Researcher: The target is acylphosphatase from Trypanosomatidae: MSVVSPENTTLKLRHIFVTGKVQGVFFRKYTQKTAREYGVTGWVRNTTDGRVEMVAEGTIEQIGFLERWCHSGSPRSSVTAVVADDIPQEEDRHVRRFTSFEIVS

The starting nanobody, numbered sequentially along its chain, is: QVQLVESGGGLVQAGGSLTLSCVASGRTFRILRVGWFRQAPGKEREFVAAIMWYGTLTNYADSVKGRFTISRDDAKNTVYLQMNSLKPEETAVYYCAAARRYSSGYRPEDYDYWGQGTQVTVSS

Computed backbone of the complex, before any changes:
């Protein structure tokens, strides 16, 4: 059993760029699968400059799992950098702004 | 708690260009998406374009793809709609709207905050 304090249920938004061999290697598909497994909502897309961009919504723990996965990436990927920044949010937010995790264009 | 003010409307010849601006103020961190809608006389409001407040995702109505560009200046809390190759049927009041939640983005009812609108008139 785990103990969850009120602070651990607060929802955060993270803006993440992944750099490397990350396009054409099913990175977005694996990101979606991984995000859904960890309860992360938001979206992921390929950028025109060859990176993968995502916005991730979840608790610190949920987003943390996804961010750690991003350093490994999909089986055929080669990740050289993961840059993540907080998106400002109201304190104590507990209602999701994204209902799913989707691949978008 | 969020205010949106549009500007940049006016009279332009068919084939011309116009840039609309939407300045957000107040509790702008509550914004997740900004959209542009337009309403011609006797018609329903229709979706034109949307941009996420965070990140680079944009969406366009099929009728404006390749001619209109939505963009954002984060330092000014401003969203722009660059309209090129304007057609007379694009004469309408253009509205800026902001949503706190993610959705398909096409429906006006998904947006929480609305500006007063700016008139665009495209003459032949």
């Amino acid at each position: 059993m785990s103990v969850v304090s009120p602070e651990n249920t607060t929802l955060k938004l993270r803006h993440i760029f992944v750099t490397g061999k990350v396009q054409g290697v099913f990175f977005r598909k694996y990101t979606q699968k991984t995000a859904r497994e960890y309860g992360v909502t938001g979206w992921v897309r390929n950028t025109t400059d060859g990176r993968v961009e995502m916005v991730a919504e979840g608790t610190i723990e949920q987003i943390g799992f996804l961010e750690r996965w991003c350093h490994s990436g999909s089986p055929r990927s080669s990740v050289t950098a993961v840059v993540a920044d907080d998106i400002p949010q109201e304190e104590d937010r507990h209602v999701r702004r994204f209902t799913s995790f989707e691949i978008v264009s | 708690q969020v205010q949106l003010v549009e500007s940049g409307g006016g009279l332009v010849q068919a084939g011309g260009s116009l840039t609309l601006s939407c300045v957000a103020s107040g509790r702008t961190f509550r914004i997740l998406r900004v959209g542009w809608f337009r309403q011609a006389p006797g018609k329903e409001r229709e979706f034109v374009a949307a941009i996420m407040w965070y990140g680079t995702l944009t969406n366009y109505a099929d009728s404006v793809k390749g001619r209109f560009t939505i963009s954002r200046d984060d330092a000014k809390n401003t969203v722009y709609l660059q309209m090129n190759s304007l057609k007379p049927e694009e004469t309408a009041v253009y509205y800026c709207a902001a949503a706190r939640r993610y959705s398909s983005g096409y429906r006006p009812e998904d947006y929480d905050y609305w500006g007063q609108g700016t008139q665009v008139t495209v003459s032949s």

Modeller: None of these binders has been made or tested; all structures and binding effects are predictions.

Researcher: If the nanobody carried Leu57Pro in CDR2, would it lose grip on the target?

Modeller: No, its predicted grip stays about the same. Proline restricts a loop's backbone, but neither version settles into a reliable position on the target, so there are no contacts to compare. Leu57 stays.

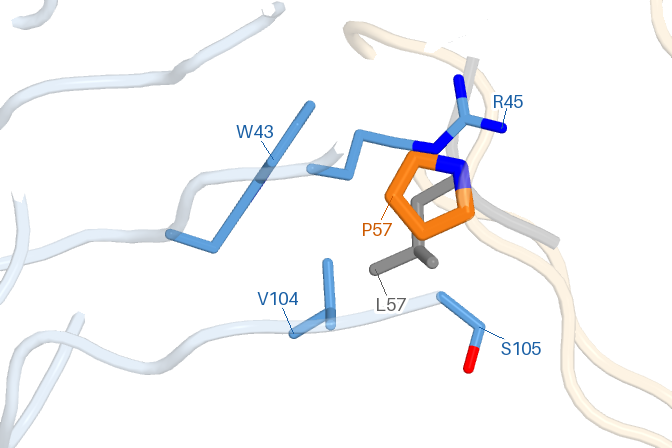
Leu57Pro with target Trp43, Arg45, Val104 and Ser105, showing the old side chain in gray, the new one in orange and target residues in blue. In every panel, a dashed line is a polar contact in that particular model; a bond that most other predictions lack is treated as absent in the text.

Researcher: Is Ile31Thr, in CDR1, a favourable change?

Modeller: No, it is predicted to be unfavourable. A hydrophobic side chain becomes smaller and more polar, but with the binding mode uncertain before and after, the cause is unclear. Ile31 stays.

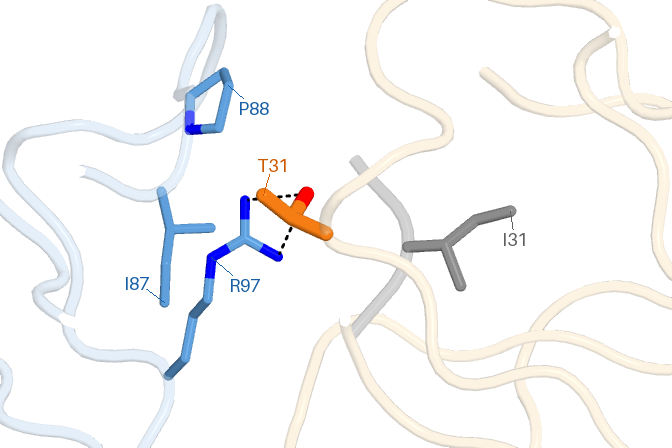
Ile31Thr with target Ile87, Pro88 and Arg97.

Researcher: Would Leu32Phe, next door, make a stronger or a weaker candidate?

Modeller: Weaker, the prediction suggests. The aromatic ring is bulkier and more rigid than leucine, though again neither design docks clearly enough to show why that matters. Leu32 is kept.

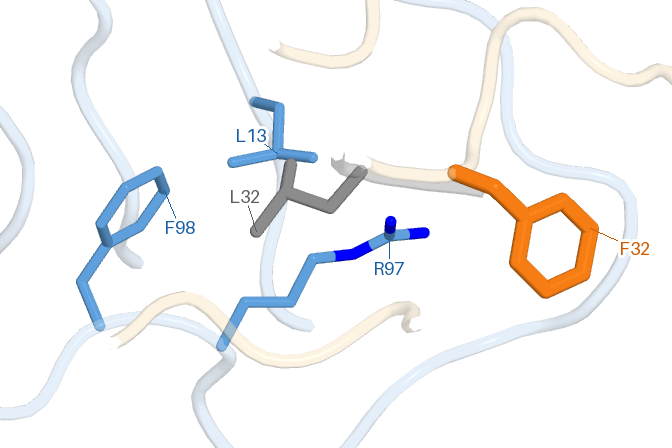
Leu32Phe with target Leu13, Arg97 and Phe98.

Researcher: Relative to the best design so far, is Phe29Asn + Met52Tyr + Arg101Tyr a tighter or a looser binder?

Modeller: Looser, as modelled. All three CDRs change at once and no dependable pose appears, so no single mutation can be blamed. The starting sequence stands.

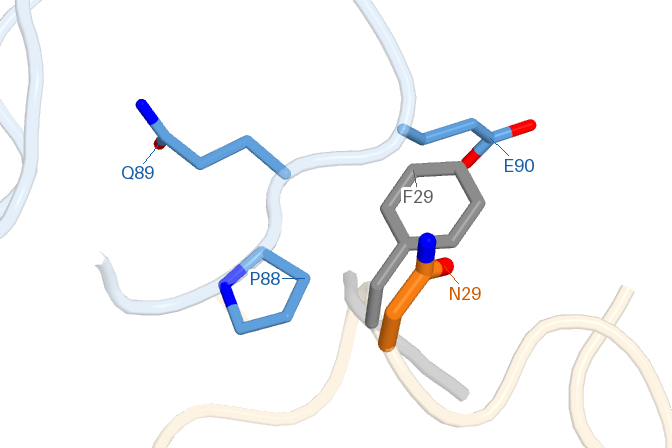
Phe29Asn with target Pro88, Gln89 and Glu90.

Researcher: Does Arg30Ser, in CDR1, reduce binding?

Modeller: No, it increases predicted binding. The nanobody now takes up a well-defined position, with a backbone hydrogen bond linking its residue 30 to target Arg97. A long, positive side chain may have been hard to accommodate beside another arginine, whereas small, neutral serine could let the loop approach. This becomes the best design so far.

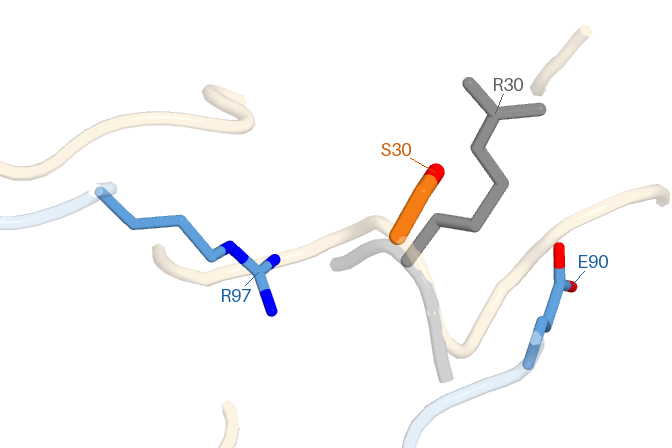
Arg30Ser with target Glu90 and Arg97.

Researcher: With Leu32Tyr added, would that design lose grip?

Modeller: Yes, its predicted grip loosens greatly. The binder's Leu32 rests against target Arg97 and Phe98, and with tyrosine the defined pose disappears. Since phenylalanine also did worse, this spot probably suits a compact hydrophobic side chain better than a ring. Leu32 remains.

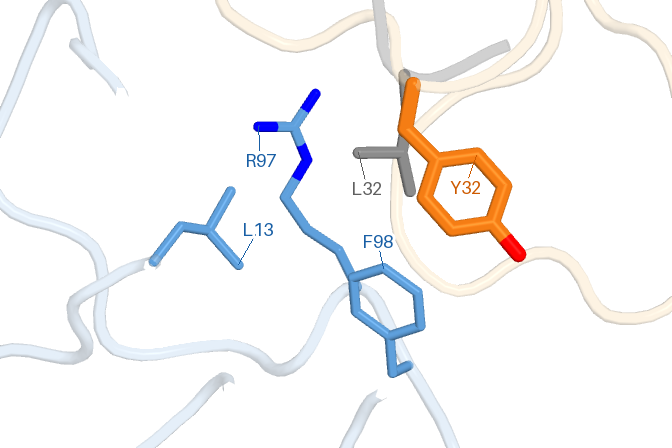
Leu32Tyr laid onto the earlier design's pose, with target Leu13, Arg97 and Phe98.

Researcher: Is Thr56Pro, in CDR2, favourable for binding?

Modeller: No, it is computed to be highly unfavourable. The binder's Thr56 hydrogen-bonds to Arg45 and Glu53 on the target's strands, and also meets Glu53 through packing and a backbone hydrogen bond. Proline has neither a hydroxyl nor a backbone NH, and it constrains the loop, which could explain why the variant no longer docks convincingly. Thr56 stays.

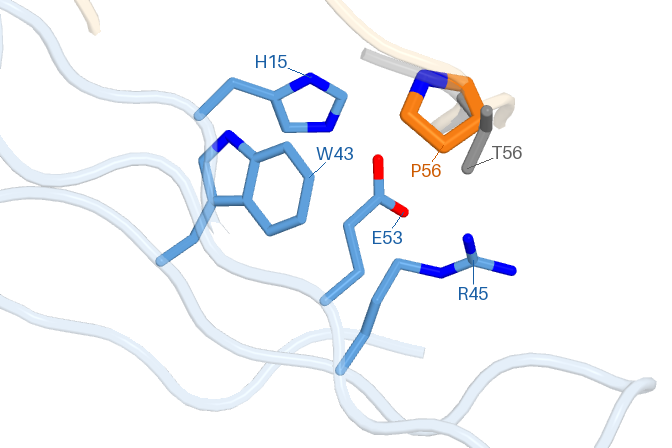
Thr56Pro laid onto the earlier design's pose, with target His15, Trp43, Arg45 and Glu53.

Researcher: Would Thr28Asp, in CDR1, be a stronger or a weaker candidate?

Modeller: Much weaker, by the prediction. The binder's Thr28 only grazes target Glu90, yet aspartate leaves the complex without a clear arrangement. So light a contact hardly explains the loss; more plausibly, the new negative charge is repelled by the target loop carrying Glu90 and Glu91. Thr28 is kept.

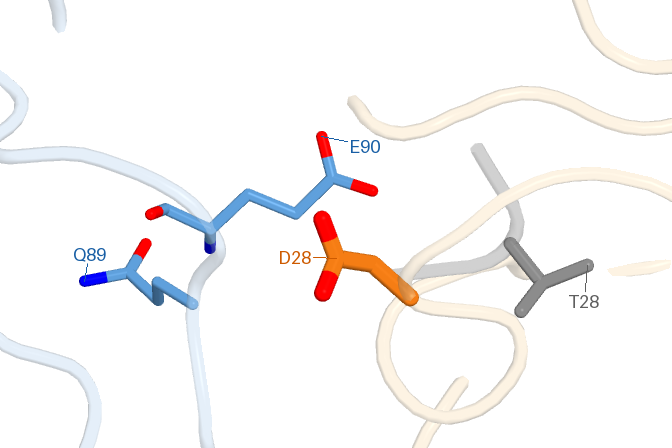
Thr28Asp laid onto the earlier design's pose, with target Gln89 and Glu90.

Researcher: Is Tyr54Trp + Arg101Tyr + Tyr102Leu tighter or looser than the best design so far?

Modeller: Far looser, as modelled. Beforehand, Tyr54 in CDR2 lies against target Ile87. In CDR3, Arg101 hydrogen-bonds to the backbone of target Arg96, while Tyr102 packs against target Phe98 and pairs backbone to backbone with Arg97. Afterwards no reliable pose remains. Enlarging one ring, removing a charge or losing another ring could each hurt, and this trial cannot separate them. None is kept.

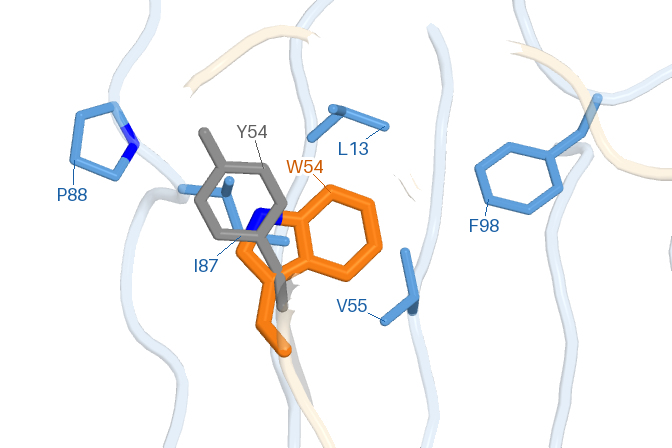
Tyr54Trp with target Leu13, Val55, Ile87, Pro88 and Phe98.

Researcher: Does Met52Ser, in CDR2, reduce binding?

Modeller: Yes, it sharply reduces predicted binding. The binder's Met52 leans on target Phe98, and the serine variant has no settled position. A short, polar side chain probably cannot cover that hydrophobic surface. Met52 stays.

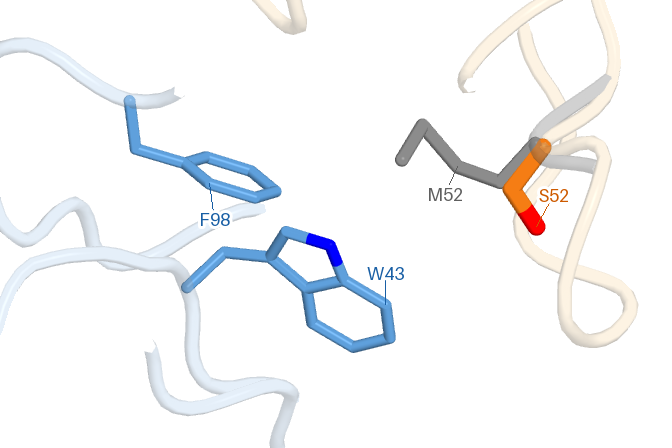
Met52Ser laid onto the earlier design's pose, with target Trp43 and Phe98.

Researcher: Would the nanobody lose grip with Leu32Ile?

Modeller: Yes, its grip is expected to loosen. Isoleucine touches target Arg97 and Phe98 just as leucine does, so the contacts don't explain the drop. Branching closer to the backbone may fit less well, which, together with the aromatic variants, suggests that shape matters here. Leu32 is retained.

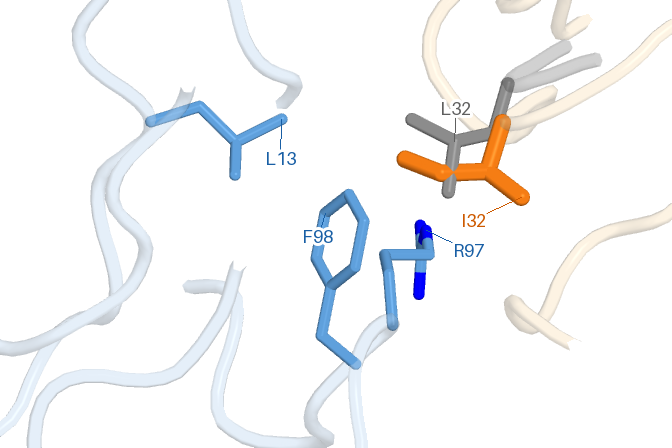
Leu32Ile with target Leu13, Arg97 and Phe98.

Researcher: Is Arg33Gln + Met52Phe + Gly105Ser a favourable change?

Modeller: Yes, the prediction is strongly favourable. Where the binder's Met52 reached only target Phe98, Phe52 packs against Trp43, Val55 and Phe98. The binder's Tyr54 gains contact with target Pro88 and its Tyr102 with Trp43, although its Thr56 stops packing against Glu53. Binder positions 33 in CDR1 and 105 in CDR3 have no lasting contact before or after.

A ring filling out the hydrophobic patch is a plausible explanation, but the other mutations could act through charge or loop shape, so the credit belongs to the set. All three enter the best design so far.

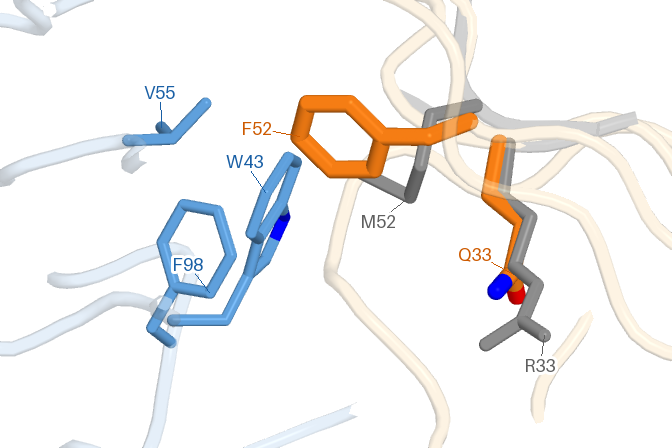
Met52Phe and Arg33Gln with target Trp43, Val55 and Phe98.

Researcher: Would Gly55Glu, in CDR2, give a stronger or a weaker candidate?

Modeller: A far weaker one, according to the prediction. The binder's Gly55 just brushes target His15 and Glu53. Glutamate packs against His15 and hydrogen-bonds to it, but brings a negative charge close to Glu53. The binder's Thr56 loses its hydrogen bonds to Glu53, and its Tyr102 loses contact with Trp43. Repulsion and added bulk seem to cost more than the new bond returns. Gly55 stays.

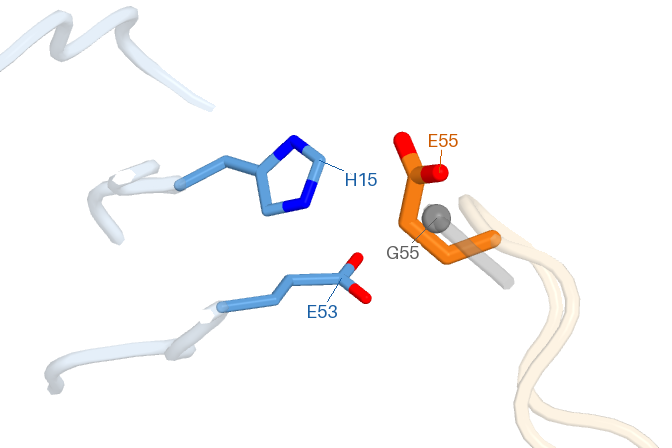
Gly55Glu with target His15 and Glu53.

Researcher: Is Phe29Arg, in CDR1, a tighter or a looser binder?

Modeller: Tighter, as computed. The binder's Phe29 packs only against target Pro88. Arginine keeps that contact, extends along Gln89 and Glu90, and adds a backbone hydrogen bond to Glu90. Meanwhile the binder's Arg27 switches its salt bridge from target Glu90 to Glu91. A long, positive side chain probably suits this acidic loop, even without a salt bridge of its own. Arg29 joins the best design so far.

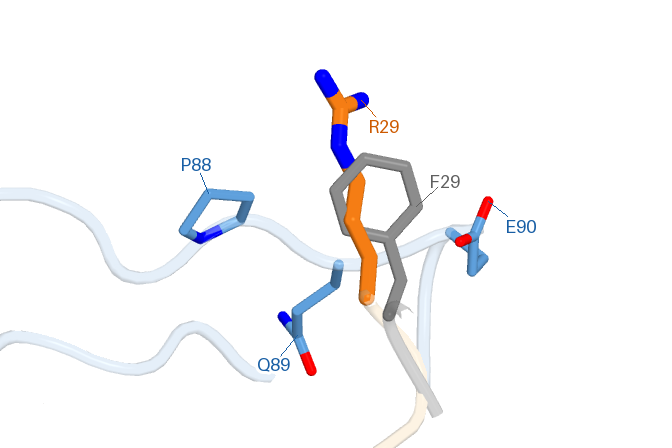
Phe29Arg with target Pro88, Gln89 and Glu90.

Researcher: Does Arg27His + Thr28His + Thr56Asp reduce binding?

Modeller: Yes, predicted binding falls. In CDR1, His27 still packs against target Glu90 and now hydrogen-bonds to it, but the salt bridge to Glu91 is gone. His28 skims Glu90 as threonine did. In CDR2, Asp56 trades threonine's hydrogen bonds with target Arg45 and Glu53 for glancing contact, perhaps because Glu53 repels it. The binder's Arg29 also slips off target Gln89, and its Tyr54 off Pro88. The loss cannot be assigned to any one mutation, and none is kept.

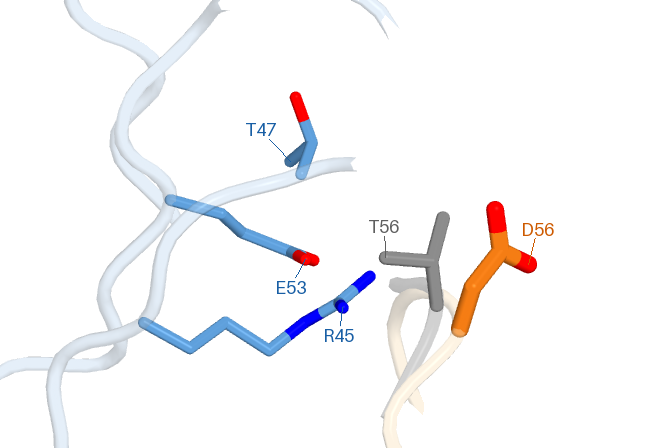
Thr56Asp with target Arg45, Thr47 and Glu53.

Researcher: Would Tyr111Phe, in CDR3, cost the nanobody any grip?

Modeller: No, the predicted grip is about the same. Neither side chain stays in touch with the target, so removing the hydroxyl presumably changes little at the interface. Tyr111 remains.

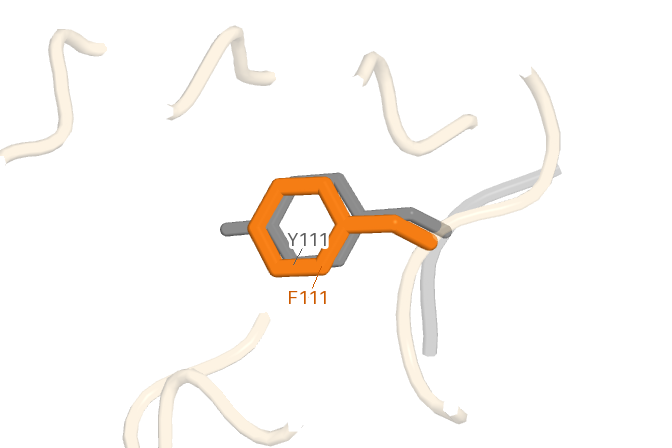
Tyr111Phe, with no target residue close enough to be drawn.

Researcher: Is Phe52Tyr, in CDR2, favourable?

Modeller: No, it is predicted to be very unfavourable. The binder's Phe52 sits against target Trp43, Val55 and Phe98, whereas tyrosine manages only a faint contact with Trp43. Other binder residues let go too: Tyr54 of target Pro88, Leu57 of Arg45, and Tyr102 of Trp43. The hydroxyl probably finds neither room nor a polar partner in this patch. Together with the serine result, that suggests the position needs nonpolar bulk. Phe52 stays.

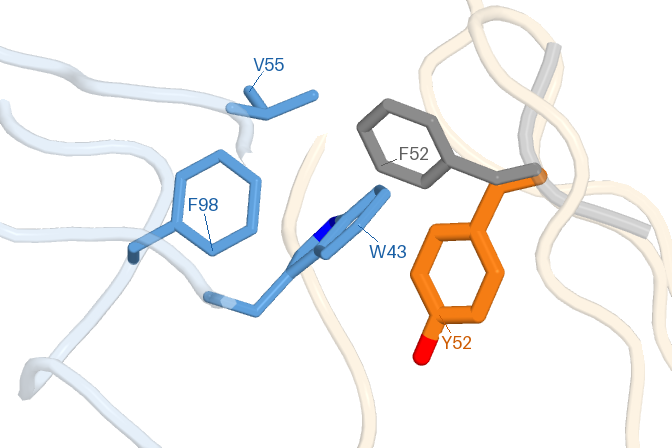
Phe52Tyr with target Trp43, Val55 and Phe98.

Researcher: Which design is best overall?

Modeller: The one carrying Phe29Arg + Arg30Ser + Arg33Gln + Met52Phe + Gly105Ser. It is predicted to bind far better than the start, with a confidently modelled interface.

Its sequence is: QVQLVESGGGLVQAGGSLTLSCVASGRTRSILQVGWFRQAPGKEREFVAAIFWYGTLTNYADSVKGRFTISRDDAKNTVYLQMNSLKPEETAVYYCAAARRYSSSYRPEDYDYWGQGTQVTVSS

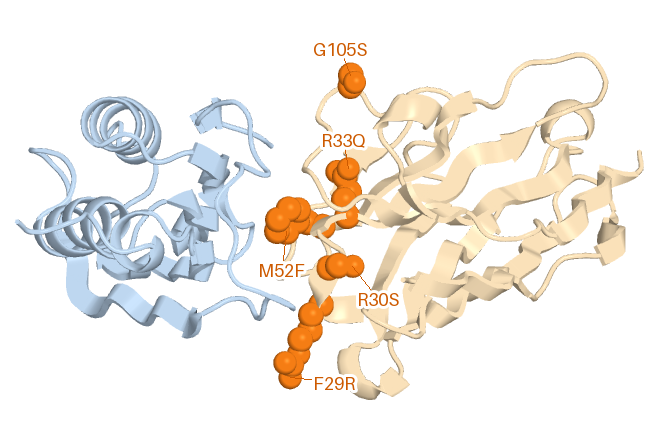
The final complex, with the target in pale blue, the binder in pale orange and side chains that differ from the start as orange spheres.

Researcher: What does this target want from a binder?

Modeller: The predictions favour hydrophobic cover for target Trp43, Val55 and Phe98, supplied by binder Phe52 and flanked by Leu32 and Tyr102. Binder Tyr54 extends the packing to target Ile87 and Pro88, and Leu57 to Trp43, Arg45 and Val104.

Around that centre, they favour backbone hydrogen bonds to target Arg97 from binder Ser30, Arg100 and Tyr102, with Arg101 packed alongside. Target Arg45 and Glu53 suit a neutral hydrogen-bonding side chain, binder Thr56, with tiny Gly55 beside it. The acidic loop at target Glu90 and Glu91 suits long, positive side chains, binder Arg27 and Arg29.

On the binder, the predictions argue against negative charge at 28 or 55, arginine at 30, rings or isoleucine at 32, proline at 56, and a hydroxyl-bearing side chain at 52.